The target is an RNA-binding protein from Actinomycetes, or possibly one domain of it, with this sequence: MALTKKQTKQLRAMANQLKPLVYVGKNDLTDSAIRQADETIEKRELIKGQVQDGSGMDAREAAERLADALGADVVQVIGNRFVLFRVSKRDDVEHIRLVRE

The starting design is a helical minibinder of 90 residues: SERERIHRELARQILRTIEQIESGQASERTVNRLYQLLGEYIRYAPEELSEEEENIDEYIFYFLKSLPERYGFPLNPQAQRFIRIYERQQ

Predicted structure:
């Protein structure tokens, strides 16, 4: 189910405090990088990534490709950084409670 | 127009300065540069913002709100003015 505009705004506000945990460099999105991002988003639900200078990929392209690989939503793309969201299936993580309607 | 081009360039410089602060270059010099850029950014702001411009302003807003707590720098009058302008548009 797609995020609403209100939910997207909520997640952008929360993402302000995040440090980048996913980095996209010249080597493109490797299977290893995707697996590590998958583990990270499953634990945290909301993650920030950064495309390093010298990459041949802009931040929107990187965000969209990674989101497709992870089954995640793209929440924000600003400058060289992006934010992804995916609800975790684990019961032992603190789930983000999205605003309704 | 030249105003729109200047506004876009100021946005780009602001985003770069924010990235420097977040990457560990949070200094009085860098924060003061951000505040000077904000003053000019407000001057060149268009009457109506595009969706992209609003998303950029939203990003700046949340960064400024977090800046004193996360980095230990007080907001100056230009930063406070930006926050008030953004809040009125919501």
């Amino acid at each position: 189910m797609a995020l609403t505009k209100k939910q997207t705004k909520q997640l952008r506000a929360m993402a302000n405090q995040l440090k980048p945990l996913v980095y996209v460099g010249k080597n493109d999105l490797t299977d290893s990088a995707i697996r590590q991002a998958d583990e990270t988003i499953e634990k945290r639900e909301l993650i920030k990534g950064q495309v390093q200078d010298g990459s041949g990929m802009d931040a929107r392209e990187a965000a969209e490709r990674l989101a497709d690989a992870l089954g995640a939503d793209v929440v924000q793309v600003i400058g060289n950084r992006f934010v992804l969201f995916r609800v975790s299936k684990r019961d032992d993580v603190e789930h983000i409670r999205l605003v309704r309607e | 127009s030249e105003r729109e081009r200047i506004h876009r360039e100021l946005a780009r410089q602001i985003l770069r300065t924010i990235e420097q602060i977040e990457s560990g270059q949070a200094s009085e010099r860098t924060v003061n540069r951000l505040y000077q850029l904000l003053g000019e950014y407000i001057r060149y702001a268009p009457e109506e913002l595009s969706e992209e411009e609003e998303n950029i302003d939203e990003y700046i807003f949340y960064f400024l709100k977090s800046l004193p707590e996360r980095y230990g720098f007080p907001l100056n009058p230009q930063a406070q003015r930006f926050i008030r302008i953004y809040e009125r548009q919501q």

The site on the target includes Lys9, Arg12, Ala13, Asn16 and Arg60 in helices, Gln76, Ile78 and Arg81 in strands, and a loop from Gln17 to Pro20. All structures and outcomes here are computed predictions, untested by experiment. Each candidate edits the parent, meaning the best binder so far, and its edits are kept only if it comes out ahead.

What happens with Glu22Ile and Arg70Pro, given that binder Glu22 forms a salt bridge with target Arg81, while binder Arg70 hydrogen-bonds to the backbone of target Asn16 and rests against target Gln17? The pair is predicted to weaken binding, and no reliable bound arrangement emerges. Proline may disrupt helix 3, though the two effects cannot be separated.

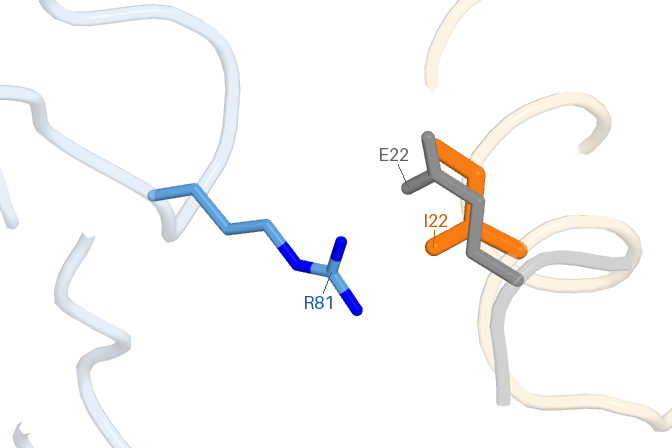
Glu22Ile beside target Arg81, with the old side chain gray, the new one orange and the target's residues blue. Only one of the repeated predictions is pictured each time, with dashes for its possible hydrogen bonds; the text follows the consensus of the predictions, so the two can differ.

How do Glu22Arg, Glu58Lys and Tyr86Met fare, when the glutamates pair with target Arg81 and Arg12, respectively, and the tyrosine grazes target Lys9? This candidate comes out behind in the prediction. Its placement is uncertain, but positive charges facing arginines plausibly cause repulsion.

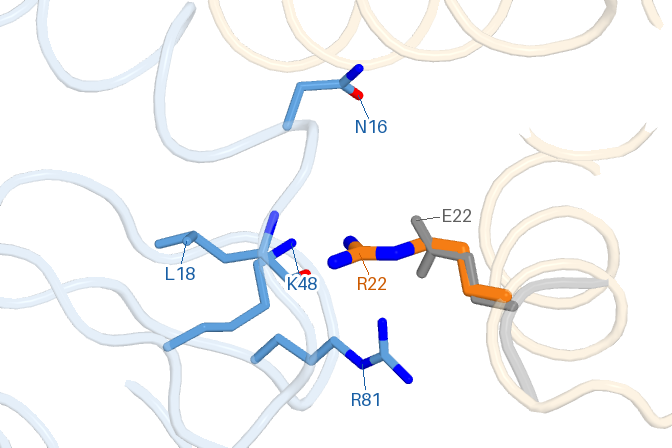
Glu22Arg, overlaid on the parent's pose, near target Asn16, Leu18, Lys48 and Arg81.

In binder helix 3, Asn55 hydrogen-bonds to target Arg12 and Tyr59 lies against target Ile78. What do Asn55Tyr and Tyr59Leu do? They are predicted to impair binding, leaving no clear docking position. Losing either the polar amide or the broad aromatic ring could be responsible.

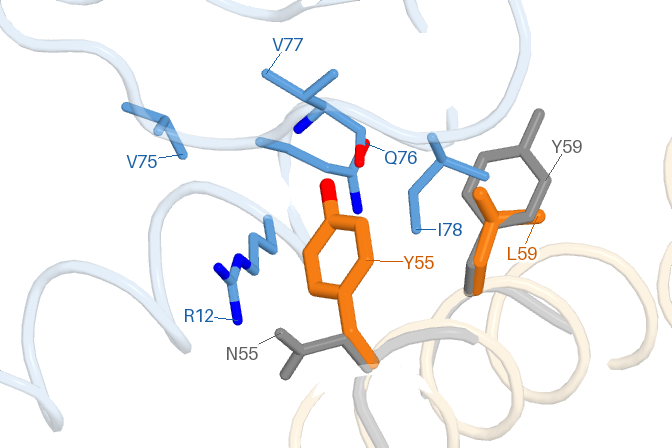
Asn55Tyr and Tyr59Leu, overlaid on the parent's pose, near target Arg12, Gln76 and Ile78.

What about Asn55Trp and Tyr59Val at those same contacts, plus Ile56Met at a residue that brushes target Ile78? The candidate is predicted to bind more weakly and cannot be placed with confidence. Tryptophan may be too bulky, or valine too short to cover target Ile78.

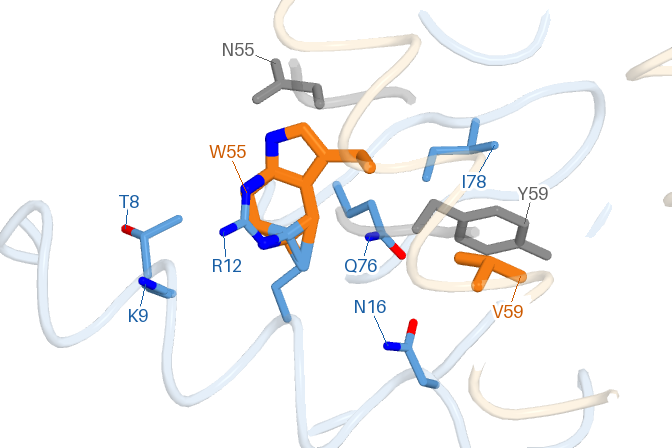
Asn55Trp and Tyr59Val with target Lys9, Arg12, Asn16 and Ile78.

Does Tyr35Phe matter, at a helix 2 position with no consistent target contact? Predicted binding is essentially unchanged, so the parent stays. Phenylalanine makes no lasting contact either, suggesting that the lost hydroxyl contributes little.

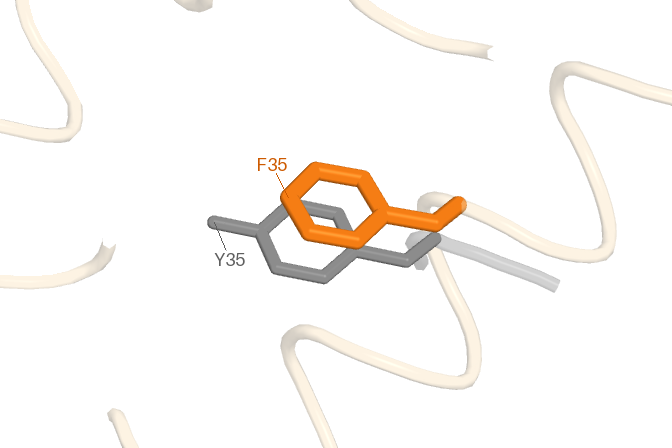
Tyr35Phe, with no target residue near enough to draw.

Binder Leu15 and Tyr59 both touch target Ile78, while binder Tyr62 covers target Ala13 and Asn16, hydrogen-bonding to the latter through its own backbone. What follows from Leu15Lys, Tyr59Gln and Tyr62Gln? Binding is predicted to weaken, with no dependable model of the complex. These polar replacements probably remove useful hydrophobic surface, particularly around target Ile78.

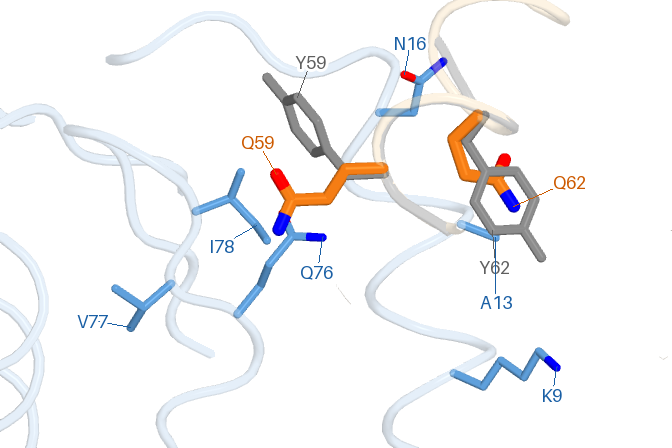
Tyr62Gln and Tyr59Gln, overlaid on the parent's pose, near target Ala13, Asn16 and Ile78.

How do Ser23Asp, Asn55Glu and Tyr62Asn compare, when the serine has no regular partner, the asparagine bonds to target Arg12, and the tyrosine covers target Ala13 and Asn16? This candidate comes out ahead in the prediction and becomes the parent. Binder Asp23 forms a salt bridge with target Arg81, and binder Glu55 forms one with target Arg12 while also touching target Ile78. Binder Asn62 preserves the tyrosine's contacts, and binder Tyr86 gains a hydrogen bond to target Lys9. Matching acids to a basic surface likely helps, although no edit can be credited alone.

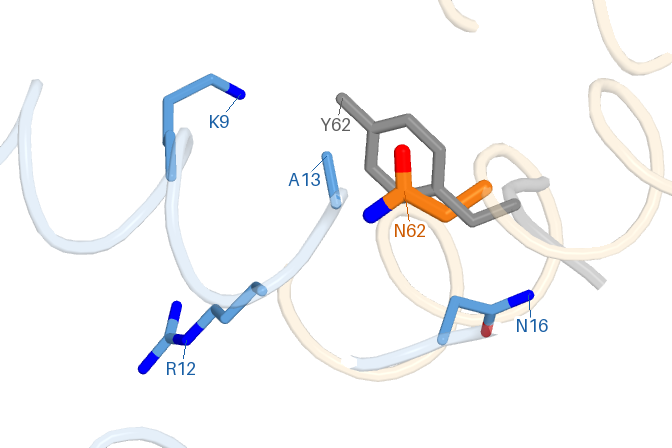
Tyr62Asn with target Lys9, Arg12, Ala13 and Asn16.

Binder Glu55 now pairs with target Arg12, binder Glu58 with target Lys9 and Arg12, and binder Arg70 still meets target Asn16 and Gln17. What is the effect of Glu55Gln, Glu58Gln and Arg70Glu? They are predicted to impair binding severely, and the binder's position becomes uncertain. Glutamine keeps the size of glutamate without its charge, so lost salt bridges are a plausible cause.

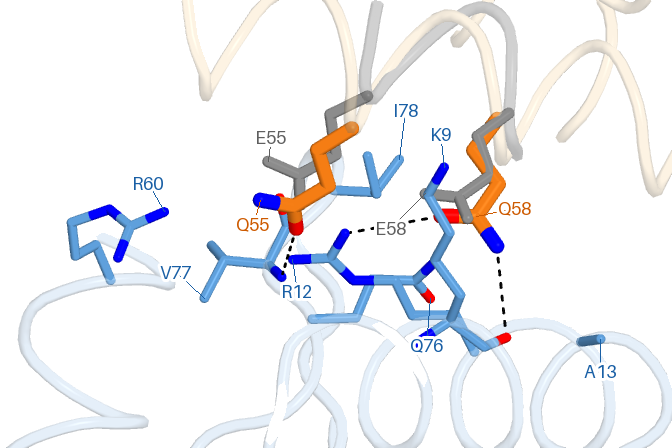
Glu55Gln and Glu58Gln with target Lys9, Arg12, Arg60 and Ile78.

Where do Leu15Val and Arg29Glu lead, with the helix 1 leucine against target Ile78 and the helix 2 arginine lacking any steady contact? The candidate is predicted to bind much more tightly, and both edits carry forward. Binder Val15 still touches target Ile78, binder Glu29 finds no partner, and binder Glu55 gains a hydrogen bond to the backbone of target Val77. The smaller valine may allow a closer fit, or the more negative overall charge may suit this basic site.

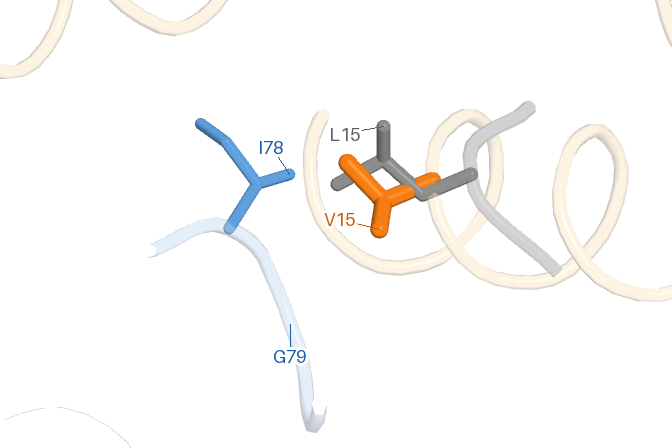
Leu15Val beside target Ile78 and Gly79.

Binder Glu19 leans on target Arg81, binder Asp23 pairs with that arginine, and binder Glu55 engages target Arg12, Val77 and Ile78. What do Glu19Asp, Asp23Ser and Glu55Asn bring? They are predicted to weaken binding. Binder Asp19 gains a salt bridge to target Arg81, but binder Ser23 and Asn55 make only hydrogen bonds, to target Arg81 and Arg12 respectively. The new bridge apparently cannot repay the lost charge and packing.

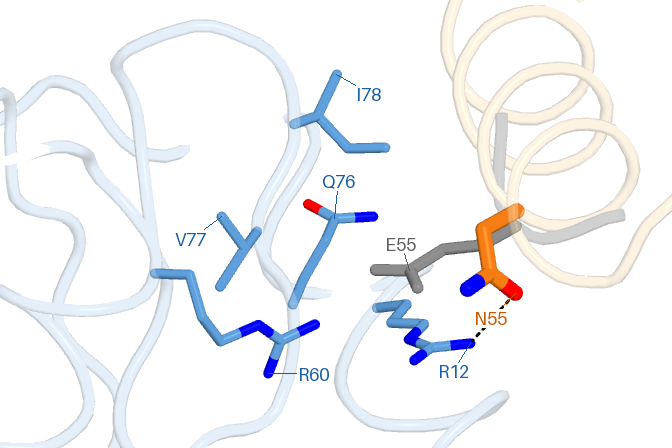
Glu55Asn with target Arg12, Arg60, Val77 and Ile78.

What if Tyr59Ser replaces the ring on target Ile78, while Asn62His replaces the amide against target Ala13 and Asn16? The candidate falls far behind in the prediction. Both new residues keep those neighbors, and binder Glu19 gains a hydrogen bond to the backbone of target Asn80, but binder Tyr86 loses its bond to target Lys9. Serine probably buries less of target Ile78, and histidine may fit less well than asparagine.

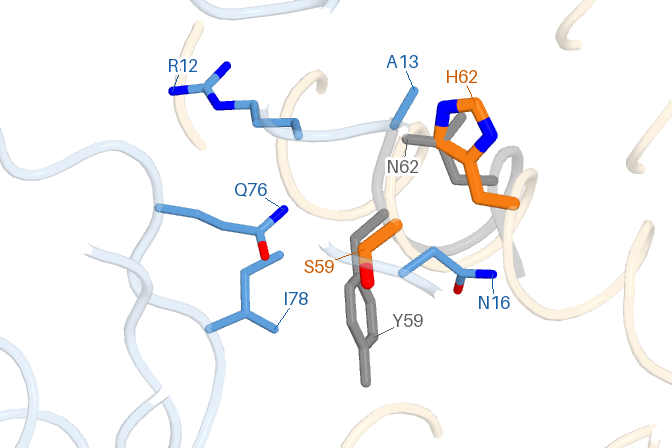
Asn62His and Tyr59Ser with target Arg12, Ala13, Asn16 and Ile78.

How does Asn62Arg fare alone, at that same contact with target Ala13 and Asn16? It is predicted to weaken binding sharply. The arginine retains both neighbors, and binder Glu19 again bonds to the backbone of target Asn80. However, binder Glu58 loses its salt bridges to target Lys9 and Arg12, and binder Glu55 its bond to target Val77. A long, positive side chain here seems to disturb the nearby charge pairs.

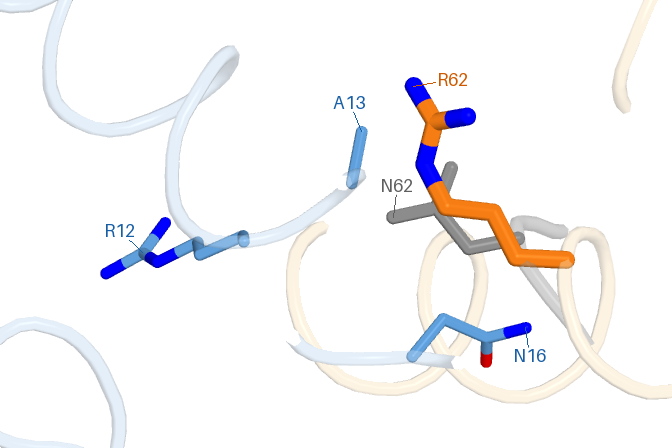
Asn62Arg with target Arg12, Ala13 and Asn16.

What does Glu22Ile do by itself, replacing a glutamate that forms a salt bridge with target Arg81? It is predicted to improve binding and joins the parent. Binder Ile22 settles against target Gln17, while binder Glu19 takes up a salt bridge with target Arg81. The backbone of binder Tyr59 bonds to target Asn16, binder Ser66 shifts its hydrogen bond from target Asn16 to Gln17, and binder Glu55 releases target Val77 and Ile78. With neighboring acids serving the arginine, this position seems more useful for packing. That casts suspicion on Arg70Pro in the first candidate, though its parent also lacks Asp23.

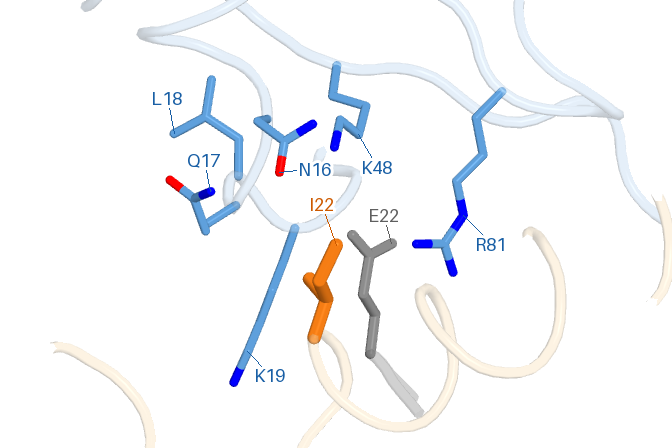
Glu22Ile with target Asn16, Gln17, Leu18 and Arg81.

Binder Val31 has no stable contact, binder Glu55 pairs with target Arg12, and binder Arg70 touches target Gln17. What comes of Val31Leu, Glu55Gln and Arg70Glu? The prediction is about level, and the edits are not kept. Binder Leu31 remains unengaged, while binder Gln55 and Glu70 lie against target Arg12 and Gln17, respectively. This points to Glu58Gln as the likely source of the earlier severe loss, although the parents differ.

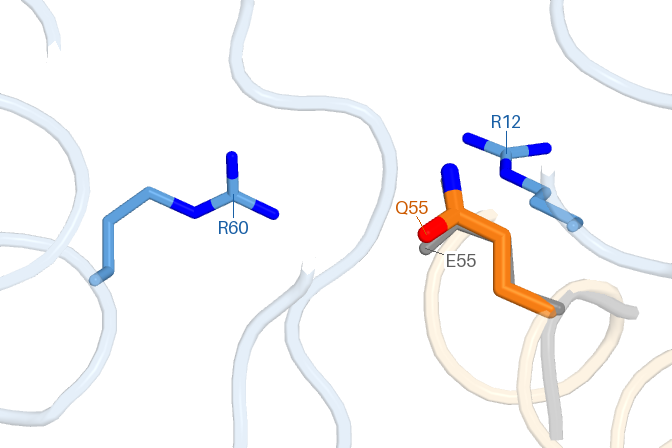
Glu55Gln with target Arg12 and Arg60.

How about Glu19Val and Phe63Thr, where the glutamate touches and pairs with target Arg81 and the phenylalanine's backbone bonds to target Asn16? Predicted binding hardly moves, so the parent stands. Binder Val19 keeps the packing without the salt bridge, binder Thr63 adds a hydrogen bond to target Asn16, and binder Tyr86 and Gln90 gain bonds to target Lys9. Gains and losses may cancel.

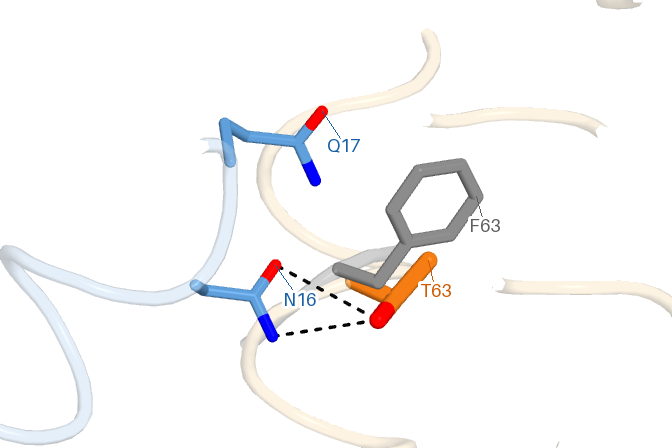
Phe63Thr beside target Asn16 and Gln17.

What does Phe63Trp do to the residue whose backbone bonds to target Asn16? This candidate is predicted to bind far more weakly. The tryptophan only skims target Asn16, which loses its bond to the backbone of binder Tyr59 while gaining one to that of binder Asn62. Binder Glu19 also loses its salt bridge to target Arg81. The larger ring probably shifts helix 3 out of its close fit.

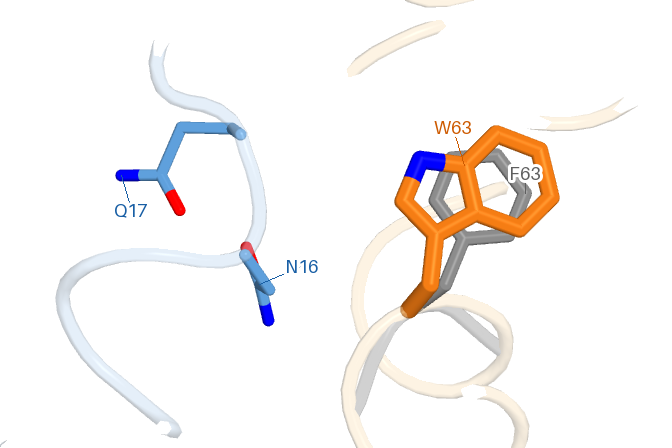
Phe63Trp beside target Asn16 and Gln17.

The best design carries Leu15Val, Glu22Ile, Ser23Asp, Arg29Glu, Asn55Glu and Tyr62Asn, and is predicted to bind much more tightly than the start, with a confidently modelled interface: SERERIHRELARQIVRTIEQIIDGQASEETVNRLYQLLGEYIRYAPEELSEEEEEIDEYIFNFLKSLPERYGFPLNPQAQRFIRIYERQQ

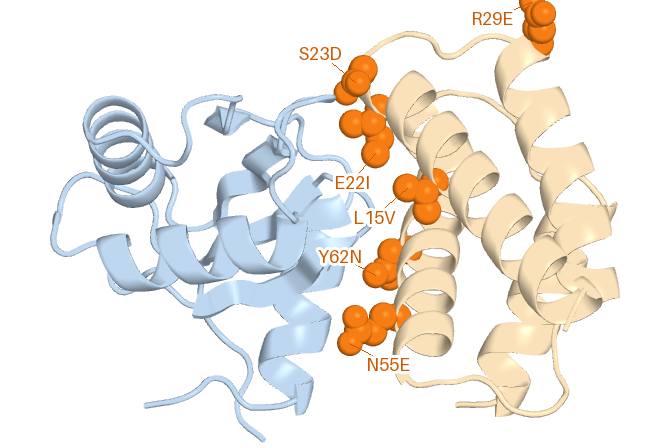
The whole final complex, with the target pale blue, the binder pale orange and side chains that differ from the start as orange spheres.

The predictions favor a binder that meets this target's positive charges with acids on helices 1 and 3. Binder Glu19 and Asp23 face target Arg81, binder Glu55 faces target Arg12, and binder Glu58 bridges target Lys9 and Arg12. The charge at 58 appears the most important, while those at 19 and 55 can each be given up in some combinations.

For packing, the predictions favor binder Val15 and Tyr59 over target Ile78, and a hydrophobic Ile22 against target Gln17, which binder Ser66 and Arg70 also contact. Near target Asn16, they favor a compact, neutral Asn62 and a side chain no larger than phenylalanine at binder position 63, likely keeping the helix backbone within hydrogen-bonding reach.

The clearest things to avoid in the binder are arginine at 62 and tryptophan at 63. Combined edits also argue, less directly, against positive charges at 15, 22 or 58, large aromatics at 55, proline at 70 and replacing Tyr59.